Target, the UPF0235 protein SCH01S_09_00140 from Sphingomonas: MTTLWSHTPDGLLLTVCVTPKASRTAITGTTPLPDGRTALTVRLAAPPVDGAPNTELTTFLAKALGVPKSAITLASGQTARVKTLRIEGPAEAVAGRLCGALER

Starting minibinder: SKYYKQLKRALVAGDKKAFAKVYKKISKKQRRRILLALFRAMRKEYQGGLSEKEYQRRLIMIVNVMEELGDNVFYN

Predicted complex (target, then binder):
Amino acid sequence: MTTLWSHTPDGLLLTVCVTPKASRTAITGTTPLPDGRTALTVRLAAPPVDGAPNTELTTFLAKALGVPKSAITLASGQTARVKTLRIEGPAEAVAGRLCGALER
Amino acid sequence: SKYYKQLKRALVAGDKKAFAKVYKKISKKQRRRILLALFRAMRKEYQGGLSEKEYQRRLIMIVNVMEELGDNVFYN
Repeated sequence: MTTLWSHTPDGLLLTVCVTPKASRTAITGTTPLPDGRTALTVRLAAPPVDGAPNTELTTFLAKALGVPKSAITLASGQTARVKTLRIEGPAEAVAGRLCGALER
Repeated sequence: SKYYKQLKRALVAGDKKAFAKVYKKISKKQRRRILLALFRAMRKEYQGGLSEKEYQRRLIMIVNVMEELGDNVFYN
């Protein structure tokens, strides 16, 4: 069973797959991962240097999900294309924003 | 409360206008409490077999109403 997000006591975990060096930063959809998870696909305009993509990712998603930037923590994948984000807040409210963003 | 039942009824019916009308009457403090109760109920219904499509529709409807009103009761 694949899922895009999972509940935590304080919010949700979100798996993202990033592509750097894009012309613009955008959510592009979802993709299945080999381990059965589903990842949100995100293109990042930032150059792949010195953590710039991670900063751009969290800034972009905070705006897209309507949460403060401080609510998003990079839980894993600091140097990997596949990353796990911890997002604080009622998981259903965050998930609703995520689902709405994917419909656009 | 009576607002919880009215919001739940509008949500199940897919009646965004009715949901928004009731939601506007509720104080911001009560909105937070009532929304958390709605979310808890929806999670249990999803665990009990509510389709993923219907679960997502309900989540999106609630969030869209909150956005249209500029309401951010969870981060204030």

All structures and binding outcomes here come from computation, and none is an experimental measurement.

## Design 1: E52->Q

E52->Q leaves predicted binding essentially unchanged from the starting design. In the binder's fourth helix, E52 has no stable contact with the target. The neutral glutamine rests against target T2, and binder F39 picks up a contact with target P90, but these additions bring no clear benefit. The edit is not kept.

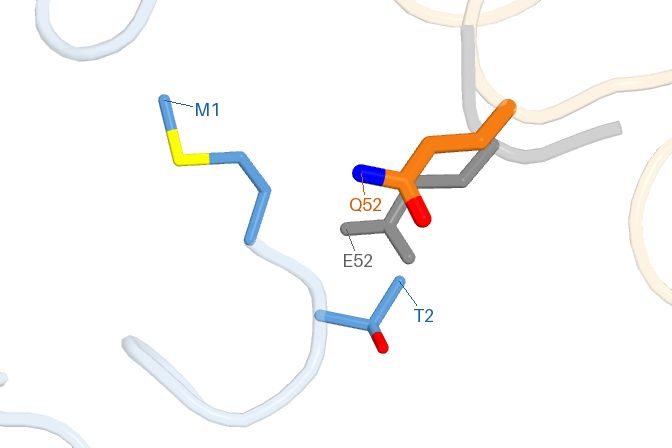
E52->Q beside target M1 and T2, with the old side chain in gray, the new one in orange and target residues in blue. Each close-up shows one of several predicted models, with close polar atoms joined by dashes; only those that persist from model to model count as bonds in the text.

## Design 2: I60->L

I60->L is strongly disfavored by the calculation. I60, also in helix 4, lies against target C99, G100 and E103, whereas the leucine variant cannot be placed on the target with confidence. The two side chains are equally large and both nonpolar, so the likely issue is shape: isoleucine branches next to the backbone, leucine one carbon farther out. I60 stays.

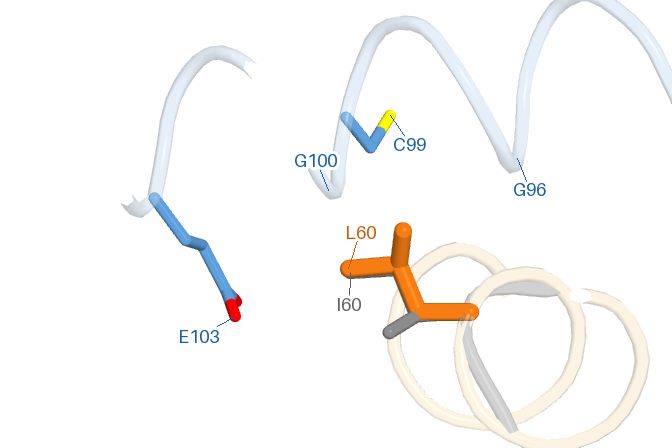
I60->L laid onto the earlier design's pose, with target G96, C99, G100 and E103.

## Design 3: F74->Q

With F74->Q, the modelled interaction gets much weaker. F74 sits in the binder's C-terminal loop and covers target P90 and A93, small nonpolar residues well suited to an aromatic ring. Glutamine offers a flexible polar chain instead, and no reliable binding arrangement emerges, probably because that hydrophobic cover is gone. The edit is dropped.

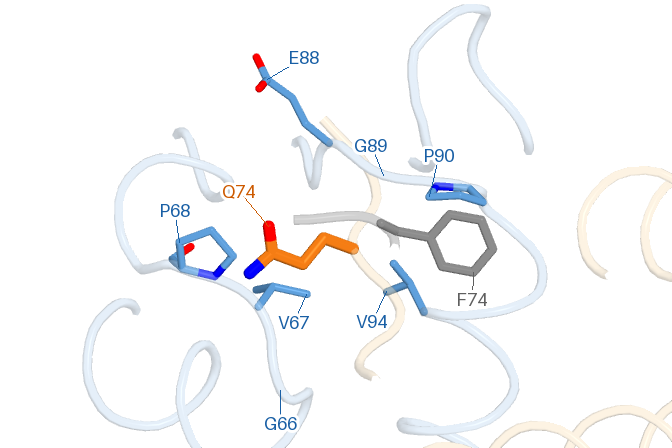
F74->Q superimposed on the earlier design's pose, with target G66, V67, P68, E88, G89, P90 and V94.

## Design 4: F74->H

F74->H makes the binder far less likely to bind, by the model. Histidine keeps a flat ring where phenylalanine meets target P90 and A93, yet the position of the binder is again uncertain. Together with the glutamine result, this suggests that the patch needs a large, nonpolar surface, which a smaller polar ring cannot supply. F74 is retained.

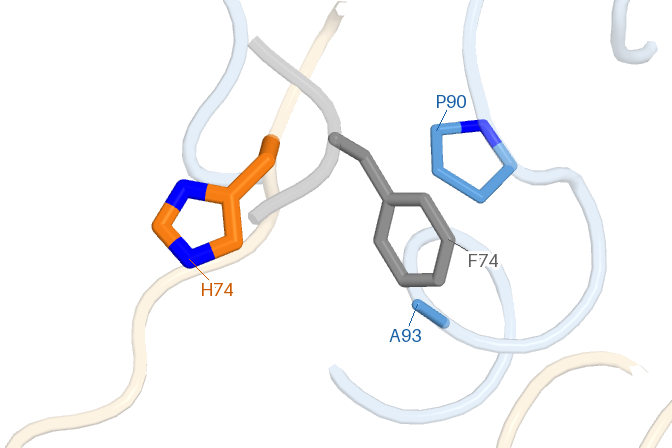
F74->H with target P90 and A93.

## Design 5: N64->R

N64->R is favored by the calculation over the starting design. N64, in helix 4, makes no lasting contact with the target. The longer arginine forms a salt bridge with target E103 and a hydrogen bond to the backbone of G100, and binder N72 also gains a hydrogen bond to the backbone of target G66. Arginine's reach and charge plausibly explain the gain, outweighing any repulsion from the nearby target R104. This becomes the best design so far.

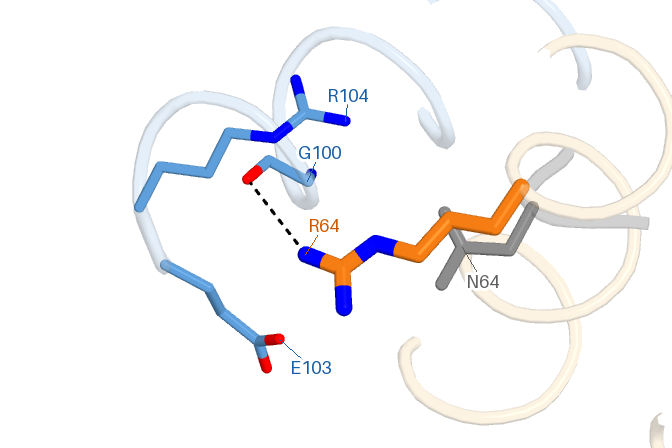
N64->R with target G100, E103 and R104.

## Design 6: E52->Q

E52->Q, now made alongside R64, ranks about level with the best design so far. In this background, E52 touches target M1 and hydrogen bonds to its backbone. Glutamine keeps the touch and loses the bond, so neither that bond nor the negative charge appears to matter much. E52 stays.

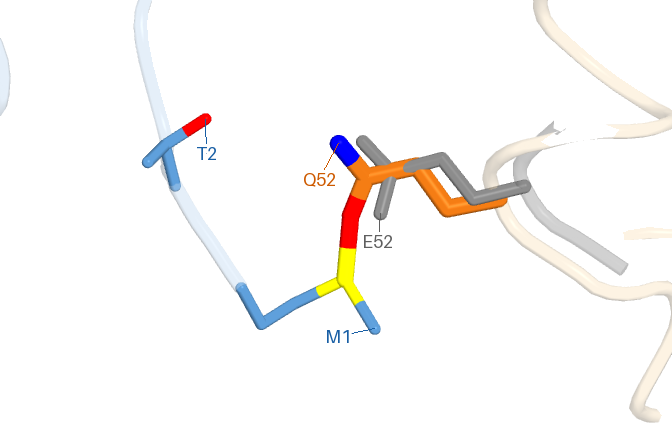
E52->Q in the R64 background, with target M1 and T2.

## Design 7: I62->V

After I62->V, predicted binding is about the same. Position 62 belongs to helix 4, but neither isoleucine nor valine consistently meets the target there. Removing one carbon while keeping a branched, nonpolar side chain seems to leave the interface undisturbed. The edit is not carried forward.

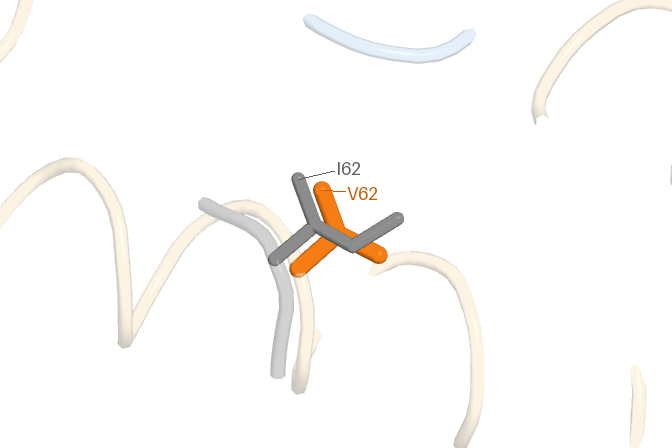
I62->V, with no target residue near enough to be drawn.

## Design 8: N72->H

The calculation is indifferent to N72->H. In the binder's C-terminal loop, N72 hydrogen bonds to the backbone of target G66, while histidine makes no persistent contact. That bond appeared along with R64, and its loss at no evident cost suggests it was not the source of that gain. N72 remains.

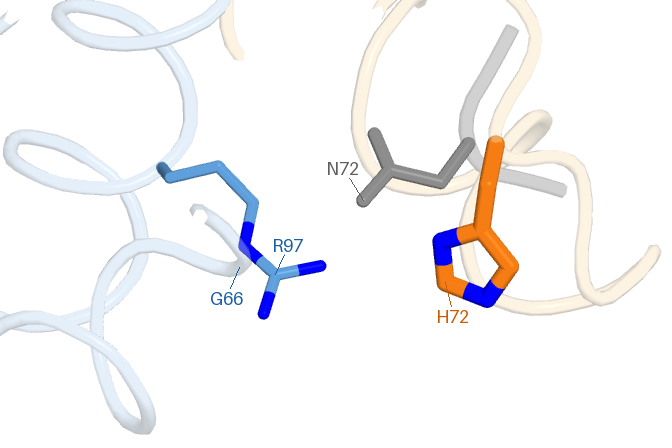
N72->H with target G66 and R97.

## Design 9: E52->D

E52->D leaves the modelled interaction about as strong as before. Aspartate keeps the charge on a shorter side chain, giving up the packing and backbone hydrogen bond with target M1 and only grazing T2. As with glutamine, the exact contacts between this position and the target's N-terminus seem to count for little. The edit is set aside.

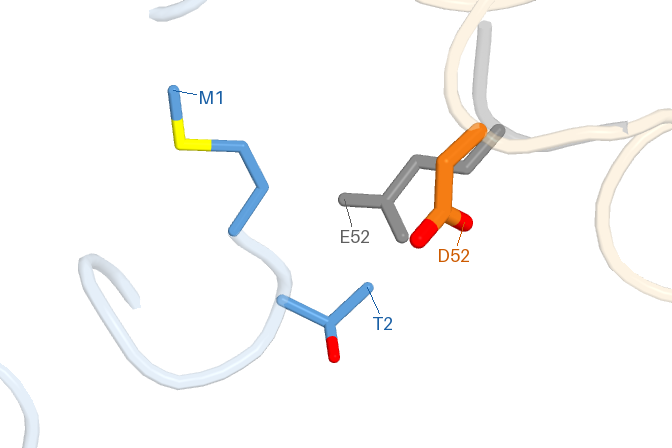
E52->D with target M1 and T2.

## Design 10: Q56->I

Q56->I improves predicted binding. In helix 4, Q56 lies against target C99, and isoleucine holds that contact while also reaching M1. A nonpolar side chain is probably a better partner for these hydrophobic, sulfur-containing residues than a polar amide is. Nearby, binder Y46 gains a hydrogen bond to target T2, and binder E52 trades its hydrogen bond to M1 for packing against T2. The best design so far now carries I56 and R64.

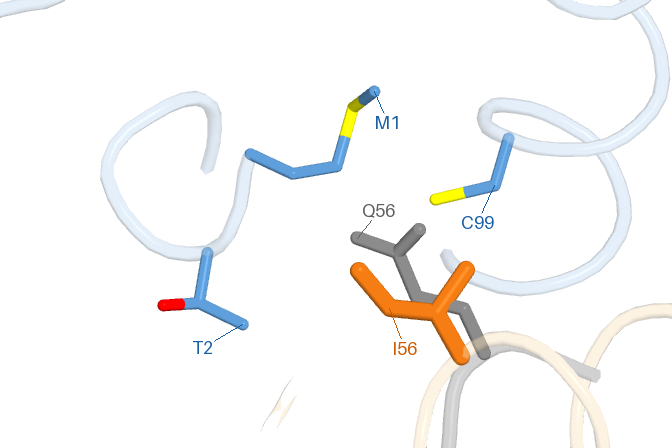
Q56->I with target M1, T2 and C99.

## Design 11: L59->F

L59->F ranks much worse than the best design so far. L59, in helix 4, rests on target E92, whose side chain offers a nonpolar stretch below its charged tip. With phenylalanine, the model finds no dependable placement for the binder. The larger, rigid ring may not fit so close to the target helix. L59 is kept.

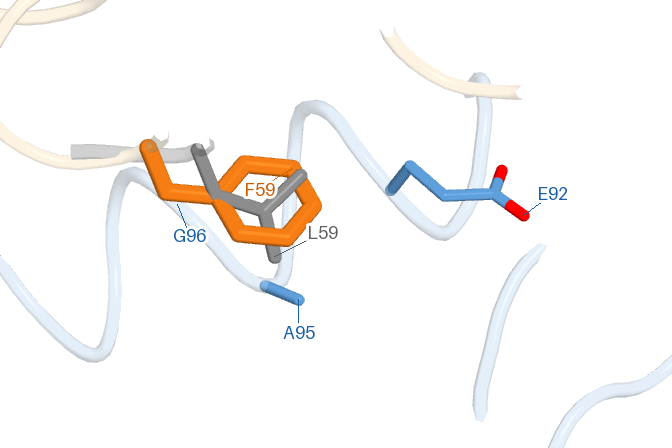
L59->F with target E92, A95 and G96.

## Design 12: V63->G

With V63->G, the binder is more likely to bind, by the model. V63, in helix 4, presses against target A93, G96 and R97, while glycine only brushes R97. Elsewhere, binder F39 gains a contact with target P90, and binder Y46 loses its hydrogen bond to T2. The contacts do not readily explain the gain, especially as glycine tends to destabilize helices. One possibility is that removing the side chain lets the binder settle more comfortably against the target helix. G63 joins I56 and R64 in the best design so far.

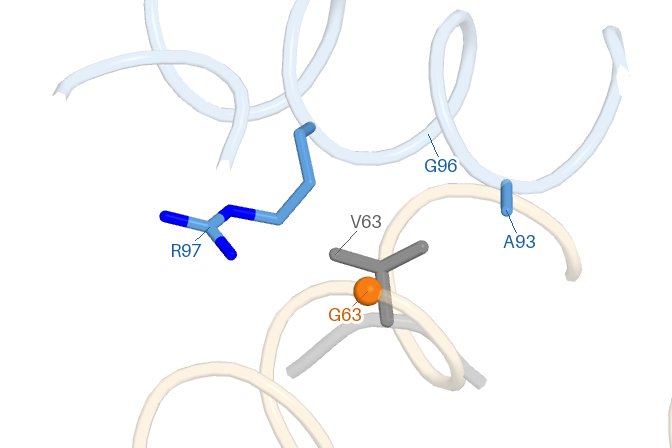
V63->G with target A93, G96 and R97.

## Design 13: Y46->I

Y46->I makes no appreciable difference to predicted binding. By this stage Y46, in the binder's third helix, only skims target T2, and isoleucine has no regular contact at all. The ring and its hydroxyl appear to add little at this edge of the interface. The edit is not adopted.

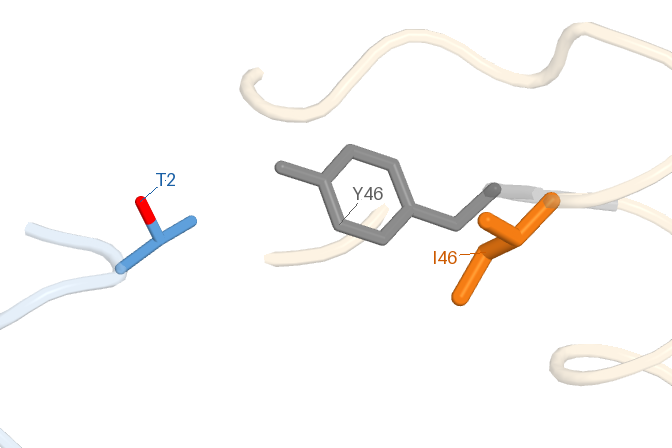
Y46->I with target T2.

## Design 14: Y75->H

Y75->H reduces predicted binding. From the C-terminal loop, Y75 lies across target V67, P68, E88 and G89 and hydrogen bonds to the backbone of E88. Histidine maintains none of these contacts, probably because it is too short and polar to span the patch. Packing and hydrogen bonding disappear together, so their separate contributions are unknown. Y75 stays.

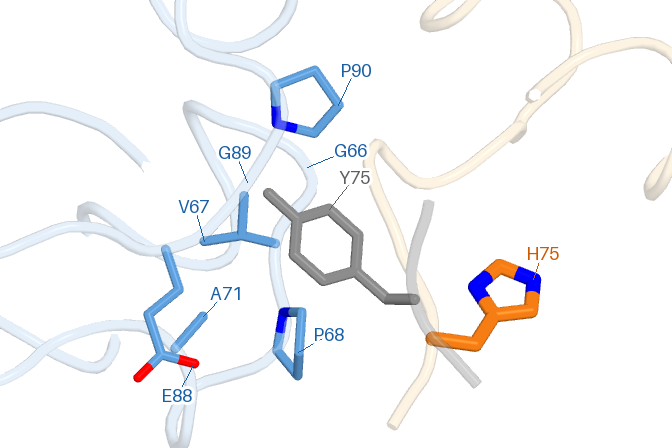
Y75->H with target G66, V67, P68, A71, E88, G89 and P90.

## Design 15: R43->Q

R43->Q ranks about the same as the best design so far. R43, in helix 3, forms a hydrogen bond with target H7 and a salt bridge with E92, whereas glutamine makes only glancing contact with either. The contacts alone would suggest a cost, but polar pairs exposed to water often yield little net benefit, which may be the case here. R43 remains.

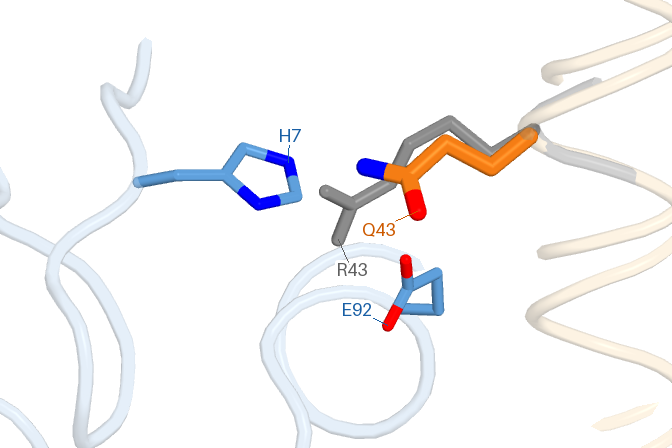
R43->Q with target H7 and E92.

## Design 16: L59->Y

L59->Y sharply weakens the modelled interaction. Tyrosine replaces the leucine resting on target E92, and the binder no longer has a well-defined placement. Although a hydroxyl could in principle bond to a glutamate, tyrosine fares as phenylalanine did, pointing to aromatic bulk as the likely problem. The edit is discarded.

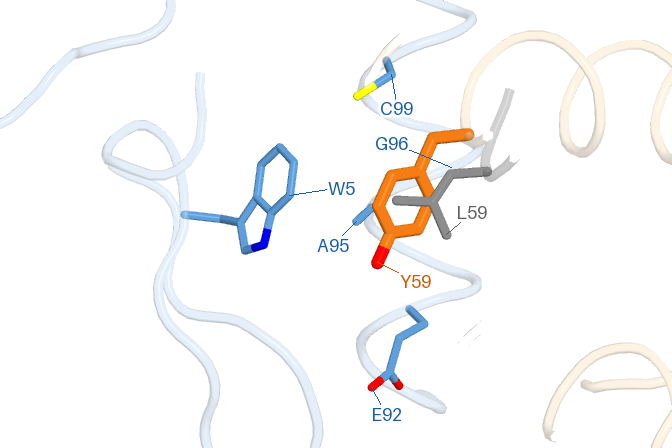
L59->Y with target W5, E92, A95, G96 and C99.

## The final design

The best design overall is design 12, carrying Q56->I + V63->G + N64->R. The calculation strongly favors it over the start and predicts its interface with confidence.

Final sequence: SKYYKQLKRALVAGDKKAFAKVYKKISKKQRRRILLALFRAMRKEYQGGLSEKEYIRRLIMIGRVMEELGDNVFYN

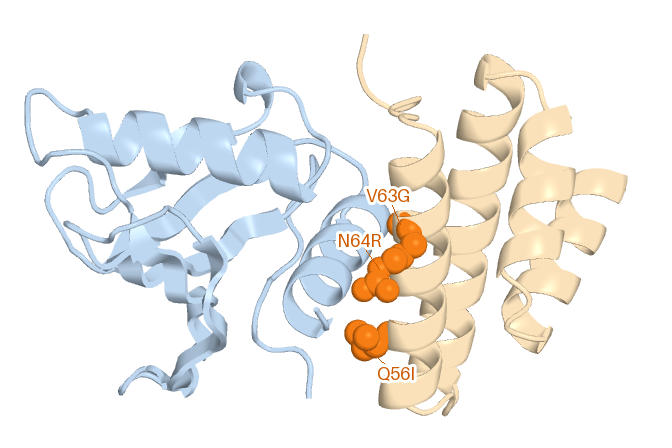
The final complex, with the target in pale blue, the binder in pale orange and the side chains that differ from the start as orange spheres.

## What this target wants

The predictions favor a closely fitted, largely nonpolar binder surface along the target helix spanning E92 to E103. On binder helix 4, they prefer isoleucine at 56 against target C99, leucine at 59 against E92, and isoleucine at 60 against C99 and G100. Glycine is preferred to valine at 63, and arginine at 64 supplies the reach and charge to engage target E103 and the G100 backbone.

The binder's C-terminal loop does best with large aromatics: F74 over target P90 and A93, and Y75 across V67, P68, E88 and G89. Binder L36 and F39 also cover target P90, and binder E67 pairs with target R104, though these positions are untested.

The edits to avoid, by the model, are aromatic rings at binder position 59, leucine at 60, glutamine or histidine at 74, and histidine at 75. Binder positions 43, 46, 52, 62 and 72 tolerate the substitutions tried, even when a hydrogen bond or salt bridge is lost, so the predictions put fit at the central positions ahead of simply adding contacts.